What a cupin domain asks of a minibinder

The surface at stake is a greasy patch on the strands of a small protein, ringed by positively charged side chains and bordered by a loop rich in histidine. The protein is a cupin domain-containing protein from Clostridiaceae, and the binder set against it is an 85-residue minibinder.

Target sequence: MKVVDKVELNPINIESLGDSKKLLGINSKFKTMYFNFEEGKGLPDHVHNSYASIFVYDGKVEITFTTGEKFMLDKGGYLAFDARVKHNVIAQVPSRVLVNISAELNVK

Starting binder: DEYYIEYESLEELEKQLKKIYYDYYKGKLKDKYEENLDFVVEALRNHKDNSVEAKTKIINKVFEELFFGDEDLTVDELIEIIKEQ

Here is the predicted structure of the unmutated complex.
Amino acid sequence: MKVVDKVELNPINIESLGDSKKLLGINSKFKTMYFNFEEGKGLPDHVHNSYASIFVYDGKVEITFTTGEKFMLDKGGYLAFDARVKHNVIAQVPSRVLVNISAELNVK
Amino acid sequence: DEYYIEYESLEELEKQLKKIYYDYYKGKLKDKYEENLDFVVEALRNHKDNSVEAKTKIINKVFEELFFGDEDLTVDELIEIIKEQ
């Protein structure tokens, strides 16, 4: 019988977080990150071999893709995207966001 | 295969490492900011594999750990990540 590591069930209240970032959850299928960005901060240009999404809990961020798309997302804003396209995220005001990242995509 | 960020030169790689570190740590240790970068840049320079390809992988790993890792990193931990690649 194989022992399987178990994910601890630990609810997190986003409103009470004081961290600048926090891993909210991880498993074999996805990772969820919380970020609290100061104005002008964010995620610099990068790629992941994954599909991803971003949800703006509060504040306002701009997400920019090298293919030319730019989106301004504020409170409640959500975007699912192909993270293999190079992109950045820049907070326009202090902003708290959730980012989901899928497991690495299989590429042939 | 287009799943990593490529750089044309070692100078660009070092510049990006400084930018990643600055964007992540700005305001935490202001008085020691450039000193911390010097140690991390030195570890990248002294890495056994001098190729642009190897150092691009290192910088992508540093980025992943700084922004998507589960804990904040110290300068010593960043240096160890670089050395382990």

On the target, M33, F35, L43, V99 and I101 form the greasy patch. K21, K31, K41, K86 and R84 supply the positive charge, and P44 through N49 form the loop. The starting binder pressed F68, near the end of its third helix, into the patch, with F63 and F67 beside it. Its first helix ran near K21 and K41. Each variant below is compared with the current lead, the best design up to that point. Structures and outcomes alike were computed, not measured: a better or worse result means only that a structure prediction model scored the interface that way.

The first variant combined I to E at position 5, in a binder loop, with E to H at position 64, on helix 3. It showed unchanged binding in the prediction, so the lead stayed. I5 had rested on the target's K86, and E5 held nothing steadily. E64 had paired with K31 by charge and hydrogen-bonded to H48; H64 kept a hydrogen bond to K31 and leaned on H48. Those remaining polar contacts may have offset the lost charge pair.

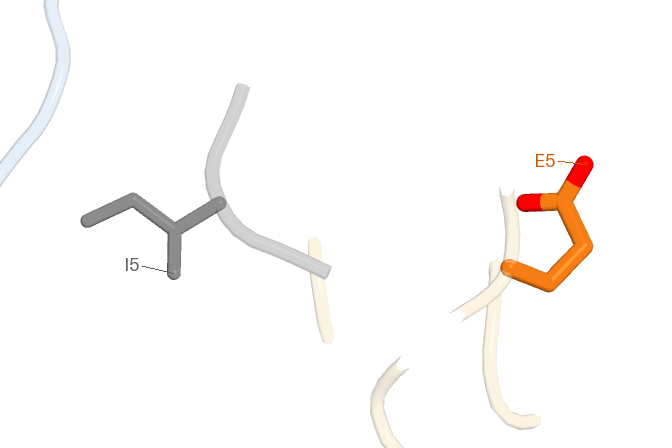
I to E at position 5, old side chain gray and new one orange, with no target residue (blue) close enough to be drawn. Each close-up shows one of several predicted models, with close polar atoms joined by dashes; only those that persist from model to model count as bonds in the text.

Next came I to L at position 20, on helix 1, with F to H at position 68. This variant was expected to bind the target less avidly than the current lead, which was kept. I20 had only grazed P44, but F68 sat among M33, F35, L43, H48 and I101 while its backbone hydrogen-bonded to K31. The model found no reliable placement for the variant. Histidine is more polar than phenylalanine, which probably suits a greasy patch poorly.

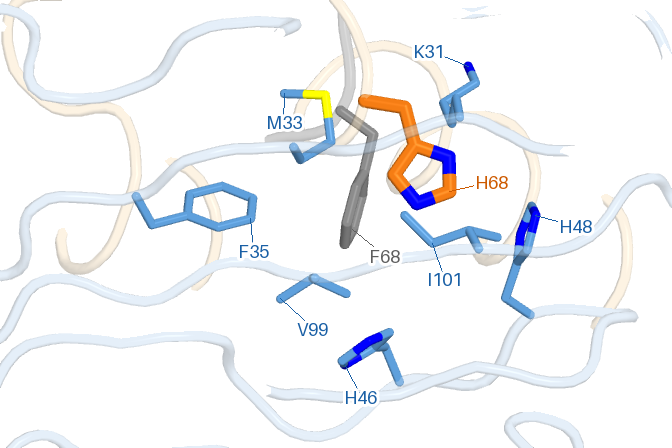
F to H at position 68, with target residues K31, M33, F35, H46, H48, V99 and I101.

The same position changed again, F to E at 68, alongside E to I at position 71 in the loop after helix 3. In terms of predicted binding, this was a step backward, and the lead did not change. E71 had made only slight contact with the target's K21. Again the model could not place the binder with confidence, plausibly because E68 would bring a charge into the greasy patch.

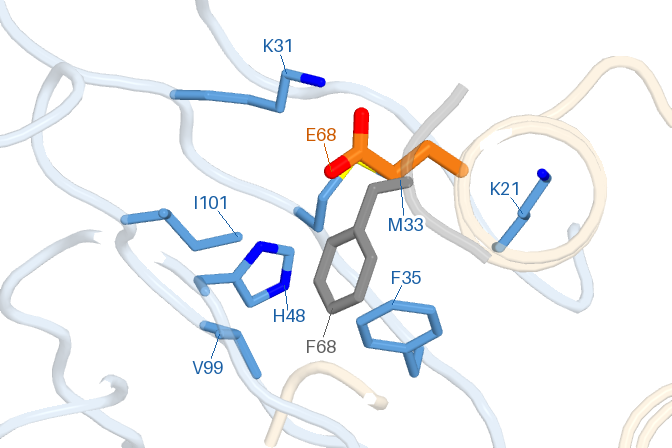
F to E at position 68, laid onto the earlier design's pose, with target residues K21, K31, M33, F35, H48, V99 and I101.

Y to L at position 3, near the binder's start, was then paired with E to D at 71. Variant against lead, the prediction read equivalent, and the lead stayed. Y3 had lightly touched V47 and R84; L3 lightly touched T67, R84 and V85. D71 kept its slight contact with K21, as might be expected from a side chain of the same charge. Y24 and K26 lost their packing on K21 and K41, a loss that the level result leaves unexplained.

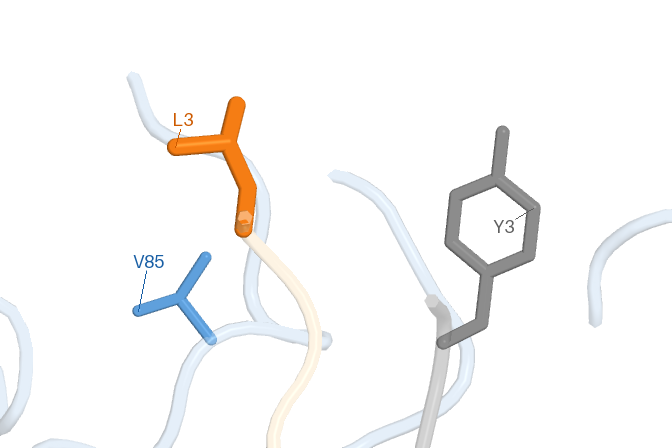
Y to L at position 3, the old binder laid onto the new pose, with target residue V85.

Another variant took Y to F at position 3 and L to E at position 66, on helix 3. It showed poorer predicted binding and was not carried forward. L66 had met the target through its backbone, which hydrogen-bonded to K21. The new arrangement could not be modelled reliably, and the contacts do not explain why, since the old bond did not depend on the leucine side chain.

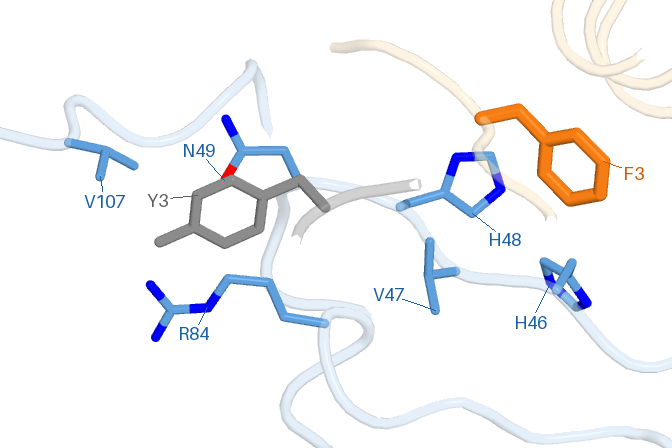
Y to F at position 3, laid onto the earlier design's pose, with target residues H46, V47, H48, N49, R84 and V107.

Three replacements followed together: L to G at 66, F to S at 68, and D to L at 72, in the loop after helix 3. The variant was predicted to bind less avidly than the lead, which remained in place. D72 had only brushed K21. With no dependable placement, the new contacts cannot be read, but serine is small and polar, so S68 probably could not fill the space F68 had occupied.

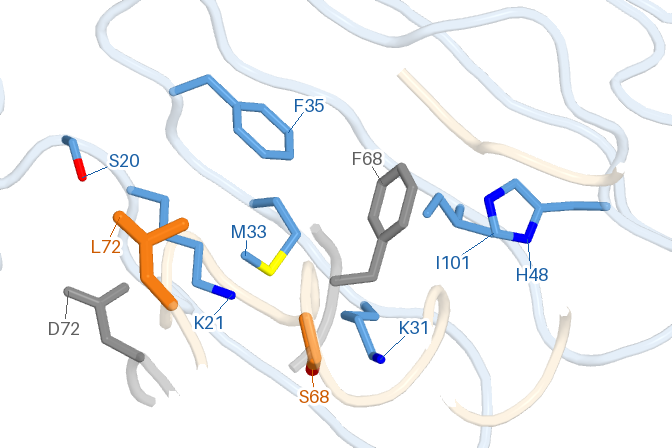
F to S at position 68 and D to L at position 72, laid onto the earlier design's pose, with target residues S20, K21, K31, M33, F35, H48 and I101.

Y to K at position 3 was tried with F to L at position 67, on helix 3. In terms of binding, the model called this a step backward, and the lead held. F67 had packed on the target's L43 and P44. L67 is still greasy but has no aromatic ring, which may have cost some of that packing, though the uncertain placement leaves K3 equally open to blame.

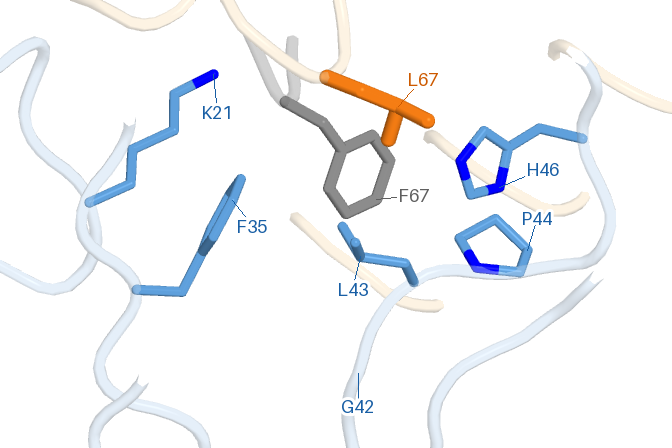
F to L at position 67, with target residues K21, F35, G42, L43, P44 and H46.

Y to S at position 3, K to V at position 19 on helix 1, and F to Y at 68 made up the next variant. Against the lead, it was predicted equivalent and not adopted. Y68 kept its backbone hydrogen bond to K31 and most of its packing, lost L43, and gained a hydrogen bond to H46. S3 and V19 made only slight contacts. The whole binder shifted, with D23 reaching P44 and Y24 leaving K21. Tyrosine is still a large aromatic, which may be why the patch tolerated it here.

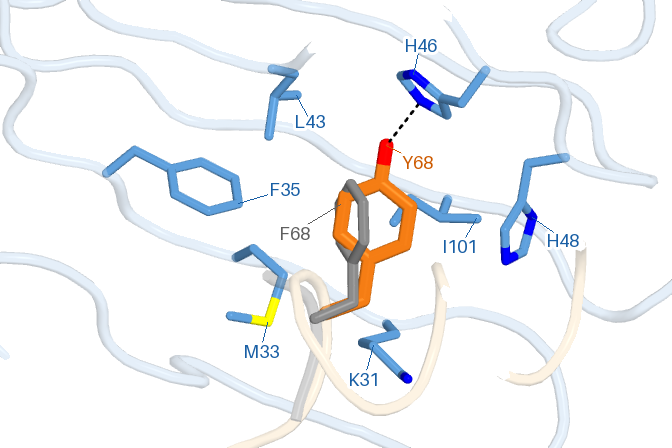
F to Y at position 68, with target residues K31, M33, F35, L43, H46, H48 and I101.

Then came K to F at position 26 on helix 1, G to V at position 69 in the loop after helix 3, and E to D at 71. This variant showed poorer predicted binding, so the lead was unchanged. K26 had packed on K41 despite their like charges, and G69 had given a backbone hydrogen bond to K21. No confident arrangement emerged. Valine is bulkier than glycine and may have disturbed that stretch of backbone, but the three changes cannot be separated.

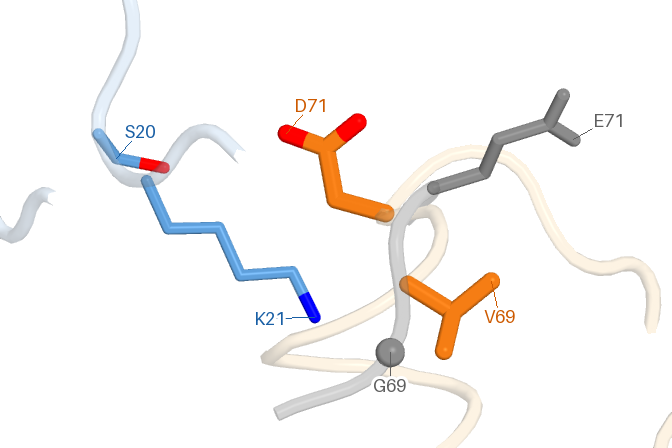
G to V at position 69 and E to D at position 71, laid onto the earlier design's pose, with target residues S20 and K21.

K to E at position 26 was joined by G to D at position 27, its neighbor on helix 1. The variant was predicted to bind far more avidly than the lead, and it became the new lead. K26 had faced K41 with the same charge; E26 packed there and formed a salt bridge. D27 packed on the target's E38, a like-charged neighbor. I5 also gained V47 and D23 gained P44, while D70 lost L23. Turning a repulsion into an attraction at K41 is a plausible cause, though D27's share is unknown.

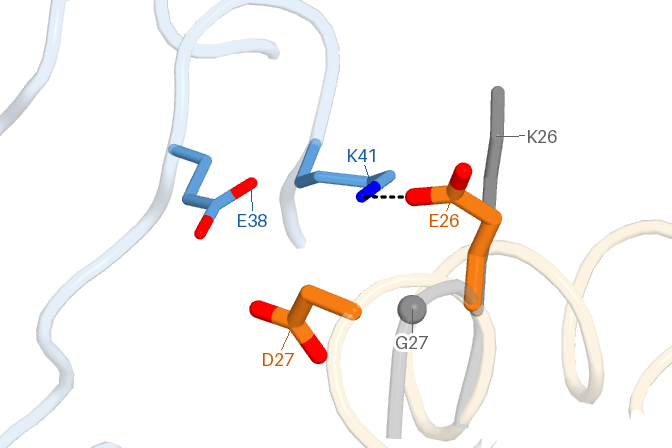
K to E at position 26 and G to D at position 27, with target residues E38 and K41.

On this new lead, D to E at position 23, on helix 1, was combined with E to R at 64. In terms of predicted binding, this was a large step backward, and the lead stayed. D23's side chain had hydrogen-bonded to the backbone of G42 and packed on P44, and E64 had bonded to H48. The model lost its confident placement. R64 would add positive charge to a region that already holds K31, one possible reason.

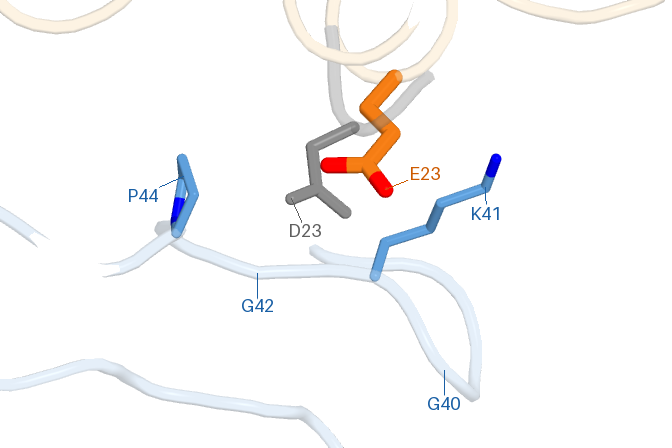
D to E at position 23, with target residues G40, K41, G42 and P44.

Y to F at position 22 on helix 1, T to S at position 56 on helix 3, and E to D at 64 came next. Variant against lead, the prediction read better, and this became the lead. F22 kept the packing on K41, D64 kept the hydrogen bond to H48, and position 56 touched nothing before or after. New contacts appeared elsewhere: I20 on P44, K28 bonded to S20, and F63 on L43. These fit the gain, but no single replacement can claim it.

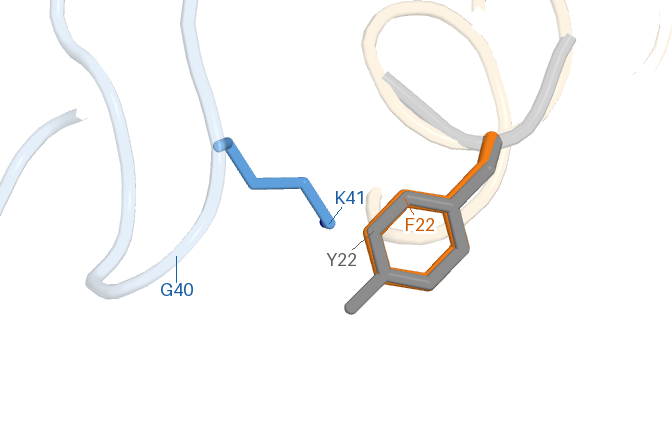
Y to F at position 22, with target residues G40 and K41.

F to N at position 63 and F to A at position 68 were tested together. The variant showed far poorer predicted binding, and the lead was kept. F63 had packed on L43, P44 and H46, and F68 had filled the patch, now touching V99 too. No trustworthy placement remained, probably because asparagine is polar and alanine small where the target meets large greasy rings.

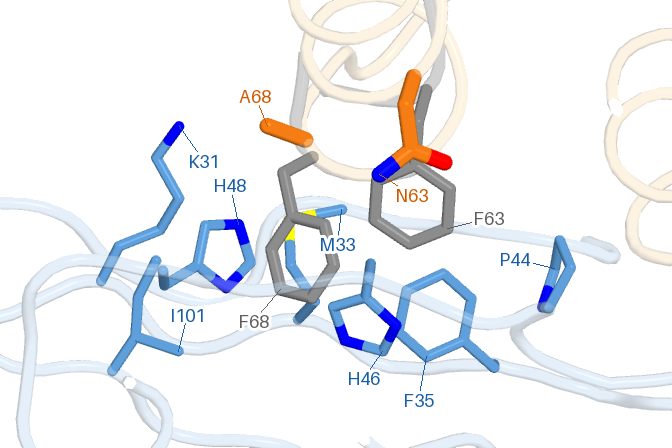
F to A at position 68 and F to N at position 63, laid onto the earlier design's pose, with target residues K31, M33, F35, P44, H46, H48 and I101.

K to E at position 28, on helix 1, was paired with F to W at position 63. This variant was expected to bind less avidly than the lead, which stayed. W63 held all of F63's contacts and added a hydrogen bond to the backbone of P44. E28, however, lost the bond to S20, and E26 let go of K41. A third acidic residue beside E26 and D27 may have upset that stretch through repulsion.

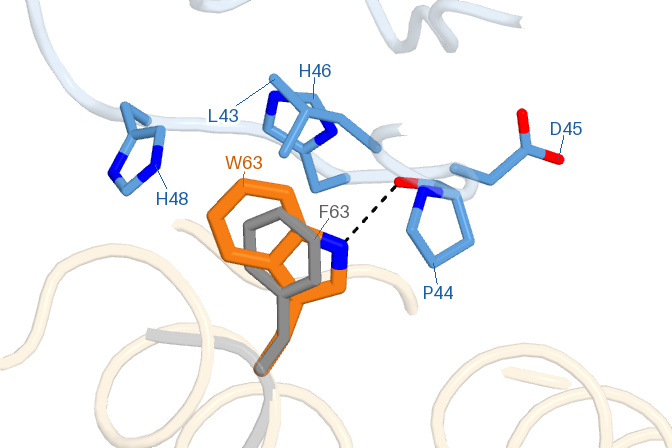
F to W at position 63, with target residues L43, P44, D45, H46 and H48.

F to Y at 68 returned, this time with E to K at 71. In terms of binding, the model rated it a large step backward, and the lead did not move. Y68 again bonded to H46 but lost M33 and V99. E71 had offered K21 a backbone hydrogen bond; K71 barely met it. I5 lost H46, V47 and K86, while Y4 gained R84 and D27 gained a salt bridge with K41. Since Y68 had been tolerated earlier, K71's like charge beside K21 is a reasonable suspect, not a proven one.

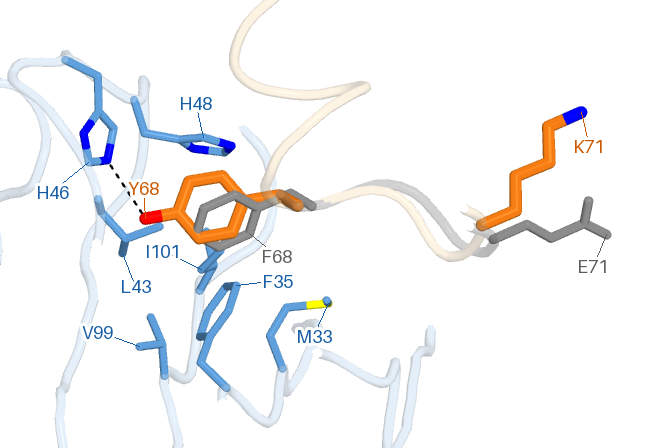
F to Y at position 68 and E to K at position 71, with target residues M33, F35, L43, H46, H48, V99 and I101.

The following variant held Y to P at 3, F to T at 63 and D to E at 72. Against the lead, it was predicted worse and left behind. By now Y3 packed on V47, N49 and R84 and hydrogen-bonded to R84's backbone; P3 kept only V47 and N49. T63 merely grazed P44 and H46, and E72 touched nothing steadily. Q16 and D23 also lost their bonds to the backbones of D45 and G42. Threonine's smaller side chain probably explains the thin contact at 63.

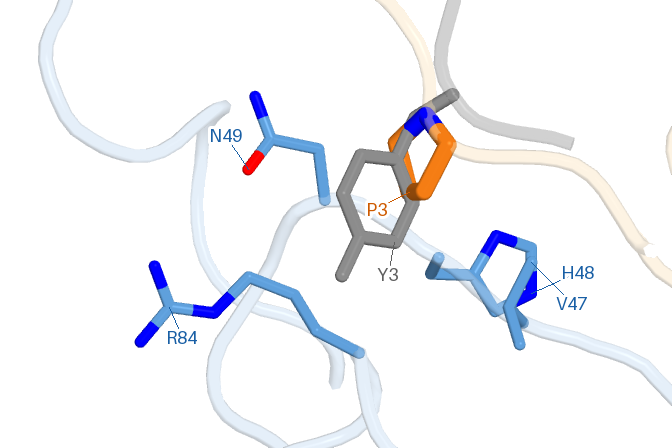
Y to P at position 3, with target residues V47, H48, N49 and R84.

Y to Q at position 3 went together with F to Y at position 67. The variant showed far poorer predicted binding, so the lead remained. Q3 lost every steady contact with V47, N49 and R84, perhaps because it has no aromatic ring to lay against them. Y67 kept L43 and P44 but lost F35. I5 and I20 also lost contacts, and a new salt bridge from D27 to K41 did not make up for it.

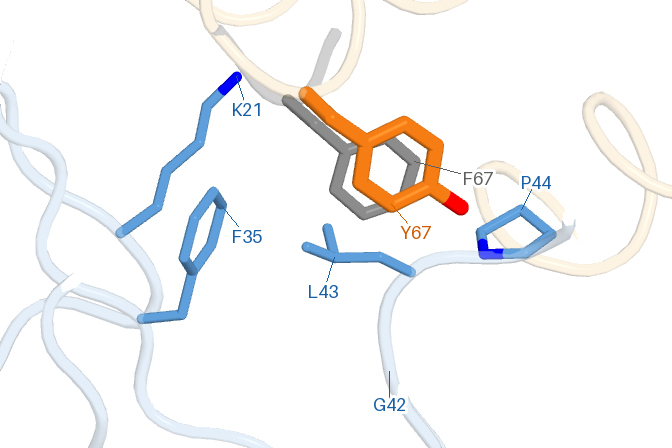
F to Y at position 67, with target residues K21, F35, G42, L43 and P44.

L to A at position 13 was joined by D to H at position 23, both on helix 1. The variant was predicted to bind more avidly than the lead, and it took the lead's place. Position 13 touched no target residue before or after. H23 kept the hydrogen bond to G42's backbone and packed on K41 and G42 as well as P44, though I20 lost P44. Histidine's larger ring probably offers more packing surface than aspartate, but L13A was not tested apart.

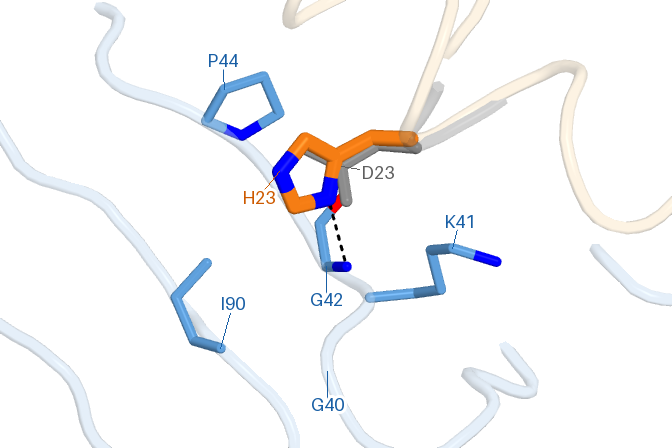
D to H at position 23, with target residues G40, K41, G42, P44 and I90.

That last variant was the best overall, and its predicted binding was far better than the starting design's.

Final binder: DEYYIEYESLEEAEKQLKKIYFHYYEDKLKDKYEENLDFVVEALRNHKDNSVEAKSKIINKVFDELFFGDEDLTVDELIEIIKEQ

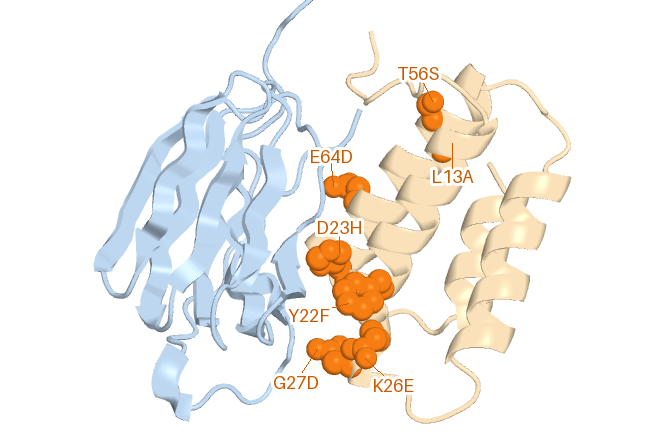
The whole final complex, target pale blue and binder pale orange, with the side chains that differ from the start as orange spheres.

Taken together, the predictions favor a binder that fills the target's greasy patch with aromatic rings. Position 68 carries the center and favors phenylalanine: tyrosine was level once and far worse once in other company, while histidine, glutamate, serine and alanine appeared only in losing combinations. Positions 63 and 67 also favor phenylalanine, although every alternative there was tested alongside other changes.

Around the patch, charge matters. Position 26 favors an acidic residue facing K41, and 64 favors a short acidic one near H48, where histidine was tolerated and arginine appeared in a large loss. Position 23 favors histidine against G42 and P44. At 71, an acidic residue looks safer than lysine beside K21. Position 3 favors tyrosine once it reaches V47 and R84, though leucine and serine passed earlier, when it made little contact. At 66 and 69 the backbone meets K21, so those residues are best left alone.

What to avoid, then, is polar, charged or small side chains in the greasy patch, and added positive charge beside the target's lysines. Because most changes came in groups, these are leanings from a model, and only an experiment could show whether any of these designs binds.